# Designing a minibinder for a copper-binding protein from Hyphomicrobiales bacterium

Target sequence: MNRTNAFCAGMFFSVAALTLAAPAYAHHSHANVVEETIELSGTVKEFEWTNPHSWITLDVVNNETGAHQEWLLEARAPAQLLRRGWQRDSLKPGDVVSVTLRPLRSGGPGGLVRLITFPDGSKLQDEQRAPDR

Starting binder: MEFSEYSQESLELAEELVEKLREKGLGVKDPENPEFAKILKEFLEERGFSNEEILSFFKFFLGDLINEEIVESFEKFLNQ

Predicted structure:
């Protein structure tokens, strides 16, 4: 895909002269994540089914302190997710999930989704698999 | 027409096909299943697509699962 301006409607104010303010965030650069995965559990607050990347906002509670932290997780574009068995309504606000992800190098609350596991054991995955027979 | 991962038109078409496959109890992509190939072909023929466009959509829809053997098998199916 030659369209590098997947343009979230970022506030013009953040980067005053920039016509493409939203893509200035590291969330559009896969070089900004580490290779190793971590696992988080949380409650889905939002699933954005959008191009060129889908997004998941996950509310994660620190079990020691009770503090909440929002994680912004990047997933593939909707067409790519469809190939992987995802759908527009695969995640809904209130869903409790475990997410395996490649976290941001910065240490901020975000990263690239690799796997989502639901309480019943069903999964949404990032890799495109050969179909089961 | 050309199909693209980032085209809204391509996405809507793919979503409709996924729904039809689910109605038949089929997985999203099984290129060796004759029912999958039949449903995909009929779905696109109903919408006026040529065999060349149907093959192009097939490649787009399968993505990384595509290989020469799968393409050849589907082309033979289209030409029956």
């Amino acid at each position: 895909m030659n369209r590098t301006n997947a343009f979230c409607a970022g506030m013009f104010f953040s980067v005053a002269a920039l016509t493409l303010a939203a893509p200035a965030y590291a969330h559009h650069s896969h070089a900004n994540v580490v290779e190793e995965t971590i696992e988080l559990s949380g409650t889905v607050k939002e699933f954005e089914w959008t191009n060129p990347h889908s997004w998941i906002t996950l509310d994660v509670v620190n079990n020691e302190t009770g503090a909440h932290q929002e994680w912004l997780l990047e997933a593939r574009a909707p067409a790519q997710l469809l190939r992987r068995g995802w759908q527009r309504d695969s995640l809904k606000p209130g869903d409790v999930v475990s997410v395996t992800l490649r976290p941001l190098r910065s240490g901020g609350p975000g990263g690239l989704v690799r796997l989502i596991t639901f309480p019943d054991g069903s999964k949404l995955q990032d890799e495109q698999r050969a179909p089961d027979r | 027409m050309e199909f693209s991962e980032y085209s809204q038109e391509s996405l809507e078409l793919a979503e409709e096909l996924v729904e039809k496959l689910r109605e038949k109890g089929l997985g999203v992509k099984d290129p060796e299943n004759p029912e999958f190939a039949k449903i995909l072909k009929e779905f696109l023929e109903e919408r006026g697509f040529s065999n060349e466009e149907i093959l192009s959509f097939f490649k787009f829809f399968l993505g990384d699962l595509i290989n020469e053997e799968i393409v050849e098998s589907f082309e033979k199916f289209l030409n029956q």

All structures and binding effects here are model predictions, and experiments might show otherwise.

## Loops toward the binder's two ends

What does E5Q+E15H, in the binder's first loop and helix 1, do to the starting design?

Result: Predicted affinity decreases sharply. Binder E5 forms a salt bridge with target R83 and hydrogen-bonds to Q80, while binder E15 pairs with target R88 and hydrogen-bonds to W49. The variant removes both negative charges and cannot be placed reliably on the target. Either substitution could be responsible.

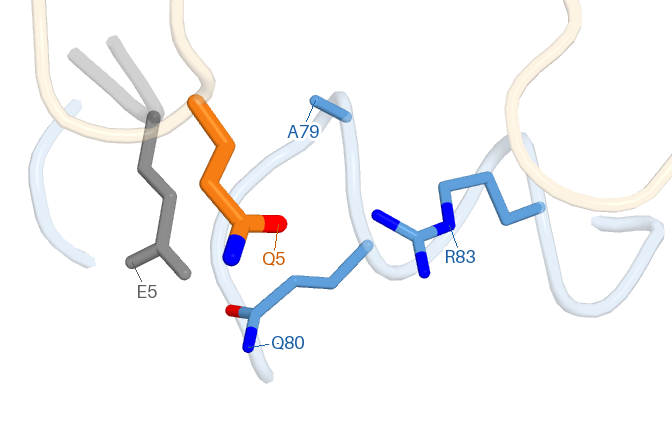
E5Q near target A79, Q80 and R83, with the old side chain gray, the new one orange and target residues blue, as in all close-ups. These views use one predicted model apiece and draw its polar contacts as dashes; the text follows the consensus of the predictions, so the two can differ.

How does G63D, in the loop after helix 3, compare?

Result: It scores below the starting design. Where glycine only grazes the target, aspartate forms a salt bridge with target R83, but binder L62 loses its backbone hydrogen bond to target Q128. The new charge pair may not repay the disturbance to the loop.

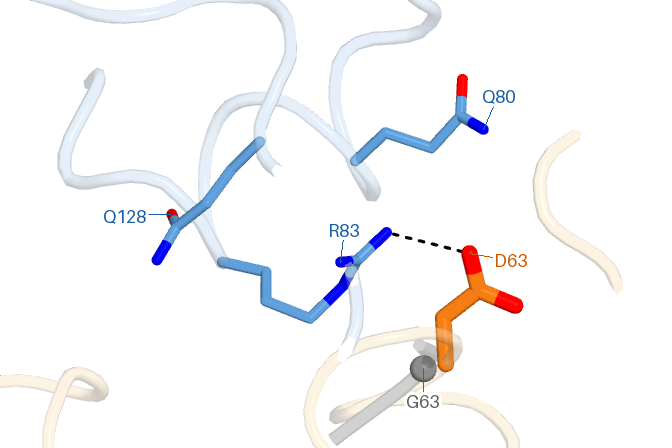
G63D with target Q80, R83 and Q128.

What about N67D, farther along that loop?

Result: This is a better predicted binder and becomes the running best. Neither side chain holds a steady target contact. Binder D64 gains a salt bridge with target R84, although L62 again loses its bond to Q128. The benefit may be indirect, with added negative charge suiting an arginine-rich surface.

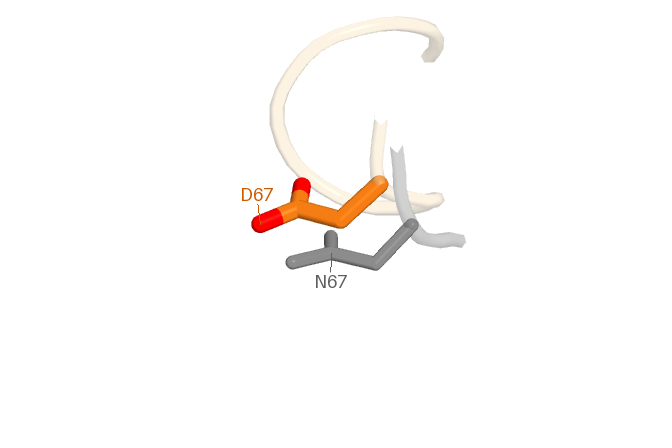
N67D, with no target residue close enough to draw.

## Helix 1 and the loop beyond it

What happens with V28L, in the loop beyond helix 1?

Result: Predicted affinity increases, and L28 is carried forward. Valine lies against target R83 alone, whereas leucine also reaches L82. Binder L65 now contacts R83 too, while E5 and E15 give up some contacts. Longer reach probably helps cover the target's leucine and the nonpolar stem of its arginine.

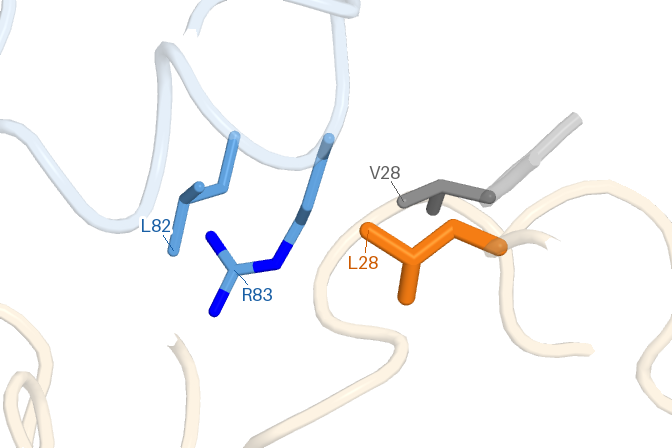
V28L beside target L82 and R83.

How does L11F, in helix 1, fare?

Result: It is a much poorer predicted binder. Binder L11 rests against target P78, and with phenylalanine there the model finds no dependable binding arrangement. The rigid ring is probably too bulky for this spot.

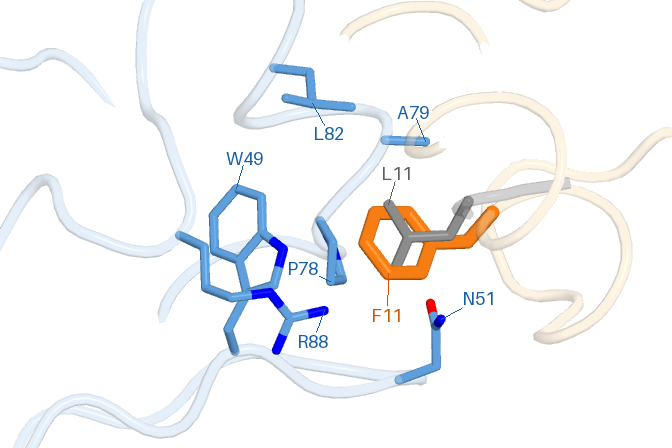
L11F among target W49, N51, P78, A79, L82 and R88.

What follows from Q8D+L28Y, in helix 1 and the loop beyond?

Result: The pair scores above the running best and replaces it. Binder Q8 scarcely meets target N51, but D8 hydrogen-bonds to it. Y28 keeps leucine's contacts with target L82 and R83, and binder E15 regains contact with L82. Both the hydrogen bond and the broad ring could help, and their shares cannot be separated.

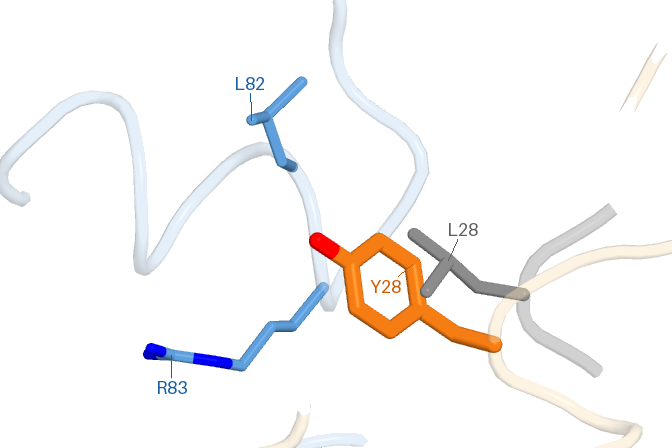
L28Y beside target L82 and R83.

What is the effect of A14N+D67S, in helix 1 and the loop after helix 3?

Result: The combination is computed to be strongly unfavorable, and no reliable pose emerges. In the running best, binder A14 brushes target L82, and D67 now forms a salt bridge with target R133. Crowding a polar group against leucine, removing the charge pair, or both could explain the loss.

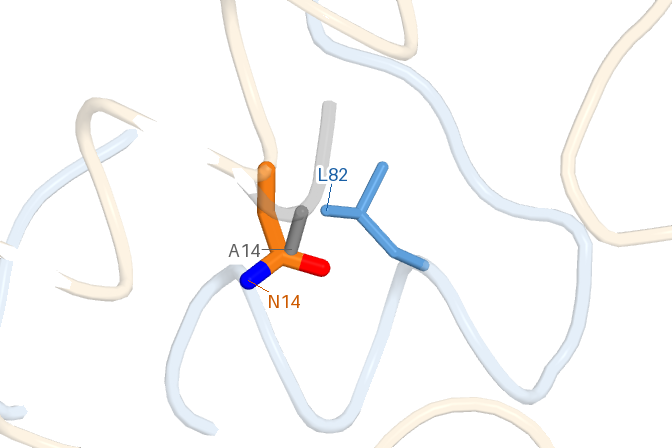
A14N next to target L82.

How does E15N, in helix 1, perform?

Result: Predicted affinity decreases steeply. Binder E15 hydrogen-bonds to target W49, lies against L82 and pairs with R88, whereas the variant's placement is uncertain. Asparagine is shorter and neutral, so it probably cannot serve all three partners. Histidine may have met a similar problem in E5Q+E15H.

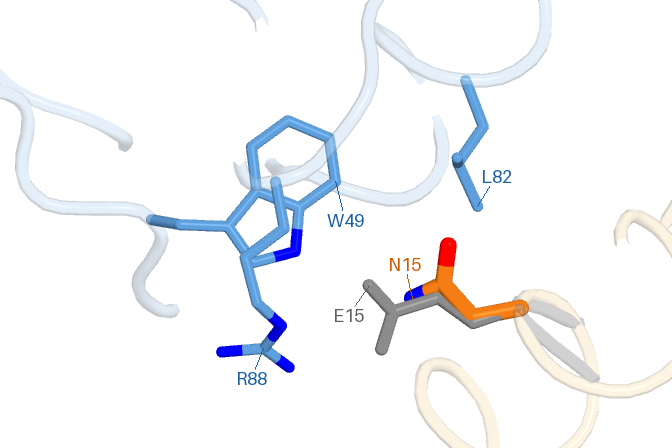
E15N near target W49, L82 and R88, with the variant overlaid on the earlier design's pose.

## Loops on either side of helix 1

What does the loop substitution P31L do?

Result: Predicted affinity is essentially unchanged, and the running best keeps P31. Neither proline nor leucine touches the target consistently, so the new nonpolar side chain seems to have little to act on.

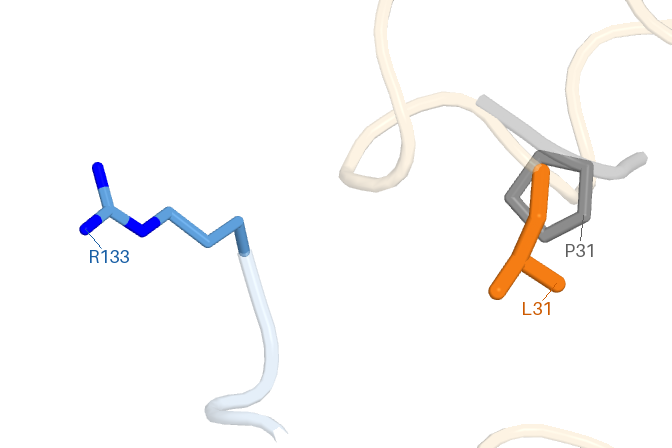
P31L with target R133.

And Y6T, in the first loop?

Result: The variant is a poorer predicted binder. Binder Y6 lies against target P52 and A77, while threonine only skims N51, and binder D8 loses its hydrogen bond to N51. New contacts from binder E5 and R22 do not compensate. Aromatic rings stack well on proline, which threonine probably cannot match.

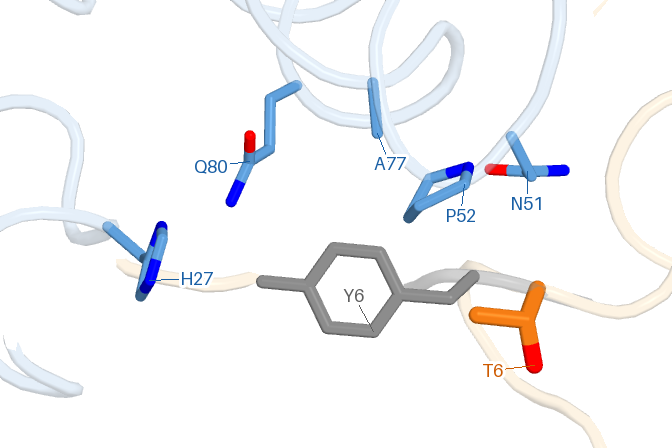
Y6T among target H27, N51, P52, A77 and Q80.

Where does Y28A land?

Result: It scores far below the running best. Alanine loses tyrosine's contacts with target L82 and R83, and binder L62 loses a backbone hydrogen bond to R83. Although binder E5 and R22 gain contacts, a methyl group appears too small to cover this patch.

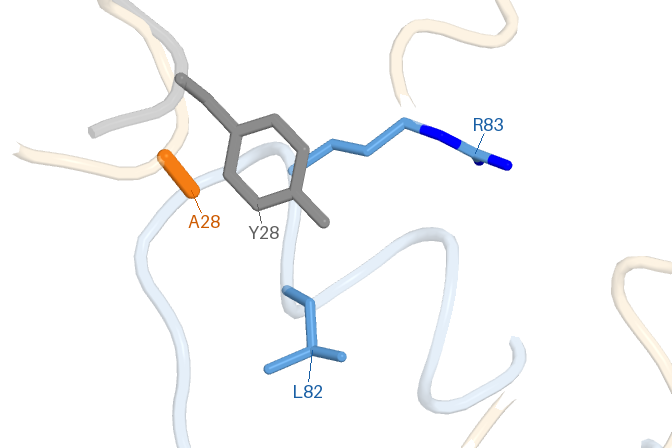
Y28A near target L82 and R83, with the old binder overlaid on the new pose.

What comes of combining two loop substitutions, Y6I+G63D?

Result: Predicted affinity decreases greatly. Binder I6 keeps contact with target P52 but not A77. D63 again pairs with target R83, and L62 again loses a backbone hydrogen bond, this time to R83. Contacts gained by binder E5, R22 and Y28 do not make up the difference. Both substitutions may contribute, since G63D and Y6T are each unfavorable alone.

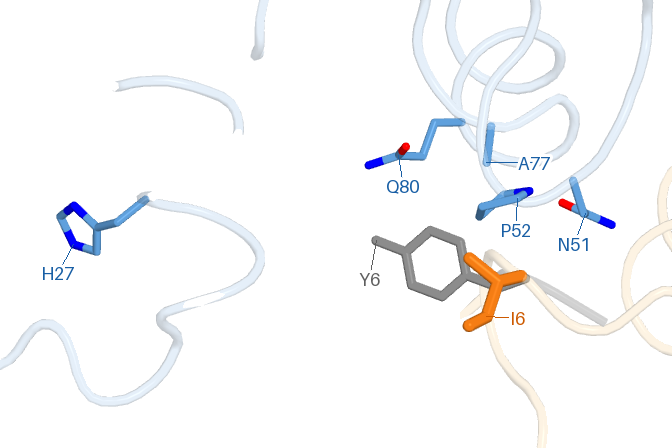
Y6I among target H27, N51, P52, A77 and Q80.

## Helix 3 and the interface loops

How does G63N+L65M, just after helix 3, compare?

Result: It scores about level with the running best, which stays. Binder N63 adds contact with target R83, and M65 preserves leucine's contact there. However, binder L62 loses its backbone bond to R83, and D64 its salt bridge with target R84. Gains and losses may cancel, and glycine does not seem strictly required at 63.

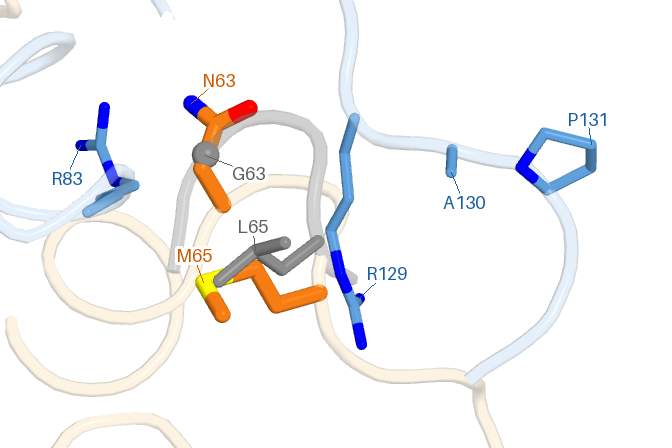
G63N+L65M with target R83, R129, A130 and P131.

What about Y28I+L62V, the latter in helix 3?

Result: This pair is computed to be unfavorable. Binder I28 still contacts target L82 and R83, but V62 lacks leucine's backbone hydrogen bond to R83, and binder E15 loses contact with L82. Isoleucine covers less area than tyrosine, and valine suits helices less well than leucine, so either may be at fault.

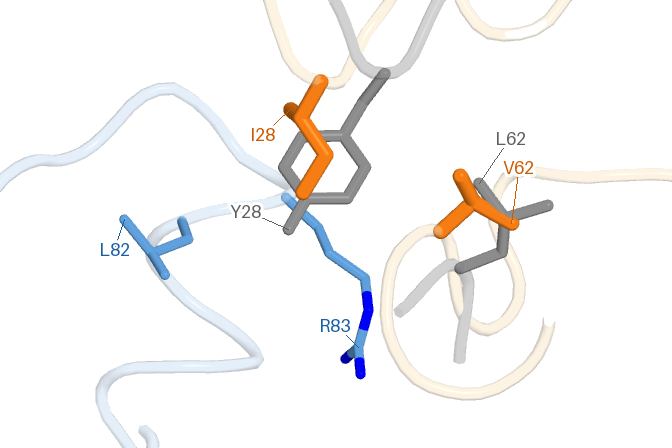
Y28I+L62V beside target L82 and R83.

What happens with E5R, in the first loop?

Result: The variant is a far poorer predicted binder. The salt bridge from binder E5 to target R83 disappears, and R5 lies against target Q80 instead. Together with E5Q+E15H, this suggests that the negative charge matters, and arginine may also repel R83.

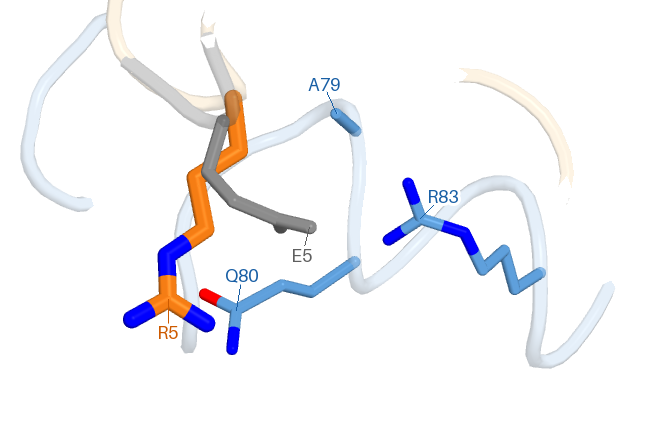
E5R near target A79, Q80 and R83.

How does Y28T fare?

Result: It scores well below the running best, by a large margin. Threonine makes only glancing contact with target L82 and R83, and binder L62 loses its backbone bond to R83, despite gains at E5, L11 and R22. As with alanine, insufficient nonpolar reach is the likely cause.

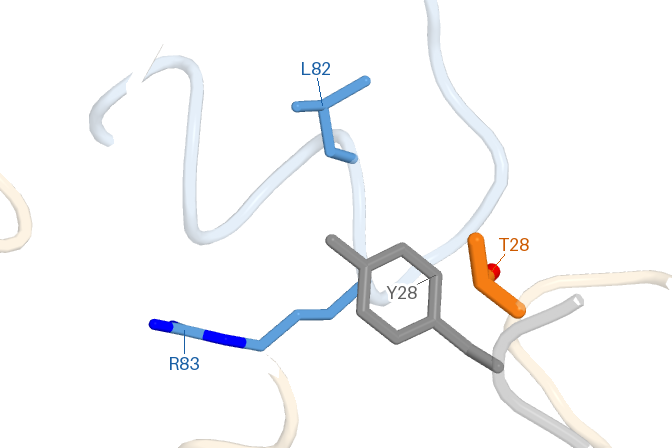
Y28T beside target L82 and R83.

What does F60L, in helix 3, do?

Result: Predicted affinity decreases. Binder L60 retains the backbone hydrogen bond to target R83 but loses phenylalanine's contact with A79. The smaller side chain apparently falls short of that surface.

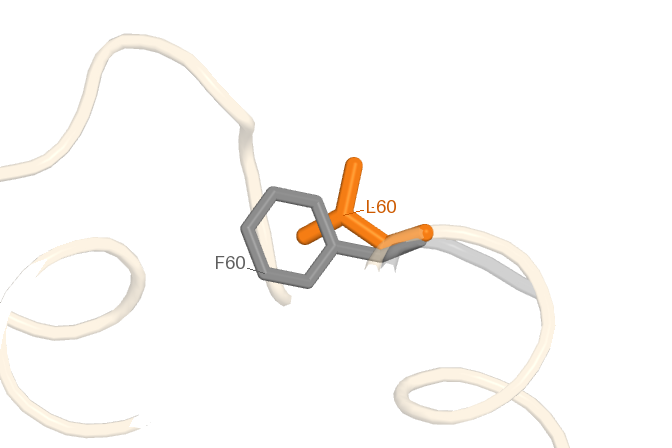
F60L, with the old binder overlaid on the new pose and no target residue close enough to draw.

## The whole interface

The best design carries Q8D+V28Y+N67D. It is a far better predicted binder than the start, and its interface is modelled with confidence.

Final binder: MEFSEYSDESLELAEELVEKLREKGLGYKDPENPEFAKILKEFLEERGFSNEEILSFFKFFLGDLIDEEIVESFEKFLNQ

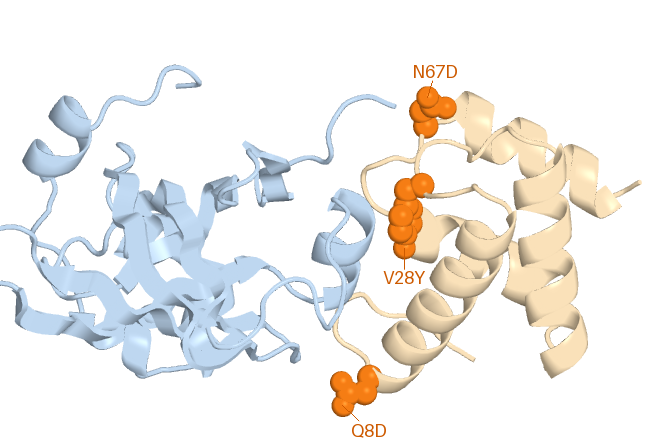
The final complex, with the target pale blue, the binder pale orange and side chains that differ from the start as orange spheres.

The predictions favor acidic binder residues facing the target's arginines: E5 with R83, E15 with R88, D64 with R84 and D67 with R133. E15 also hydrogen-bonds to target W49. Binder D8 and R22 add hydrogen bonds to target N51 and Q87, though neither is tested alone.

They also favor nonpolar side chains of suitable size: a large one such as tyrosine at binder position 28 over target L82 and R83, aromatic Y6 against target P52 and A77, F60 against A79, and leucine at 11 against P78. The binder's backbone at 60 to 62 hydrogen-bonds to target R83, with L65 lying alongside that arginine.

The models argue against removing the negative charge at binder 5 or 15, shrinking the side chains at 6, 28 or 60, and placing phenylalanine at 11. They also disfavor aspartate at 63, where a new salt bridge comes with lower predicted affinity, so each added contact has to be weighed against what it displaces.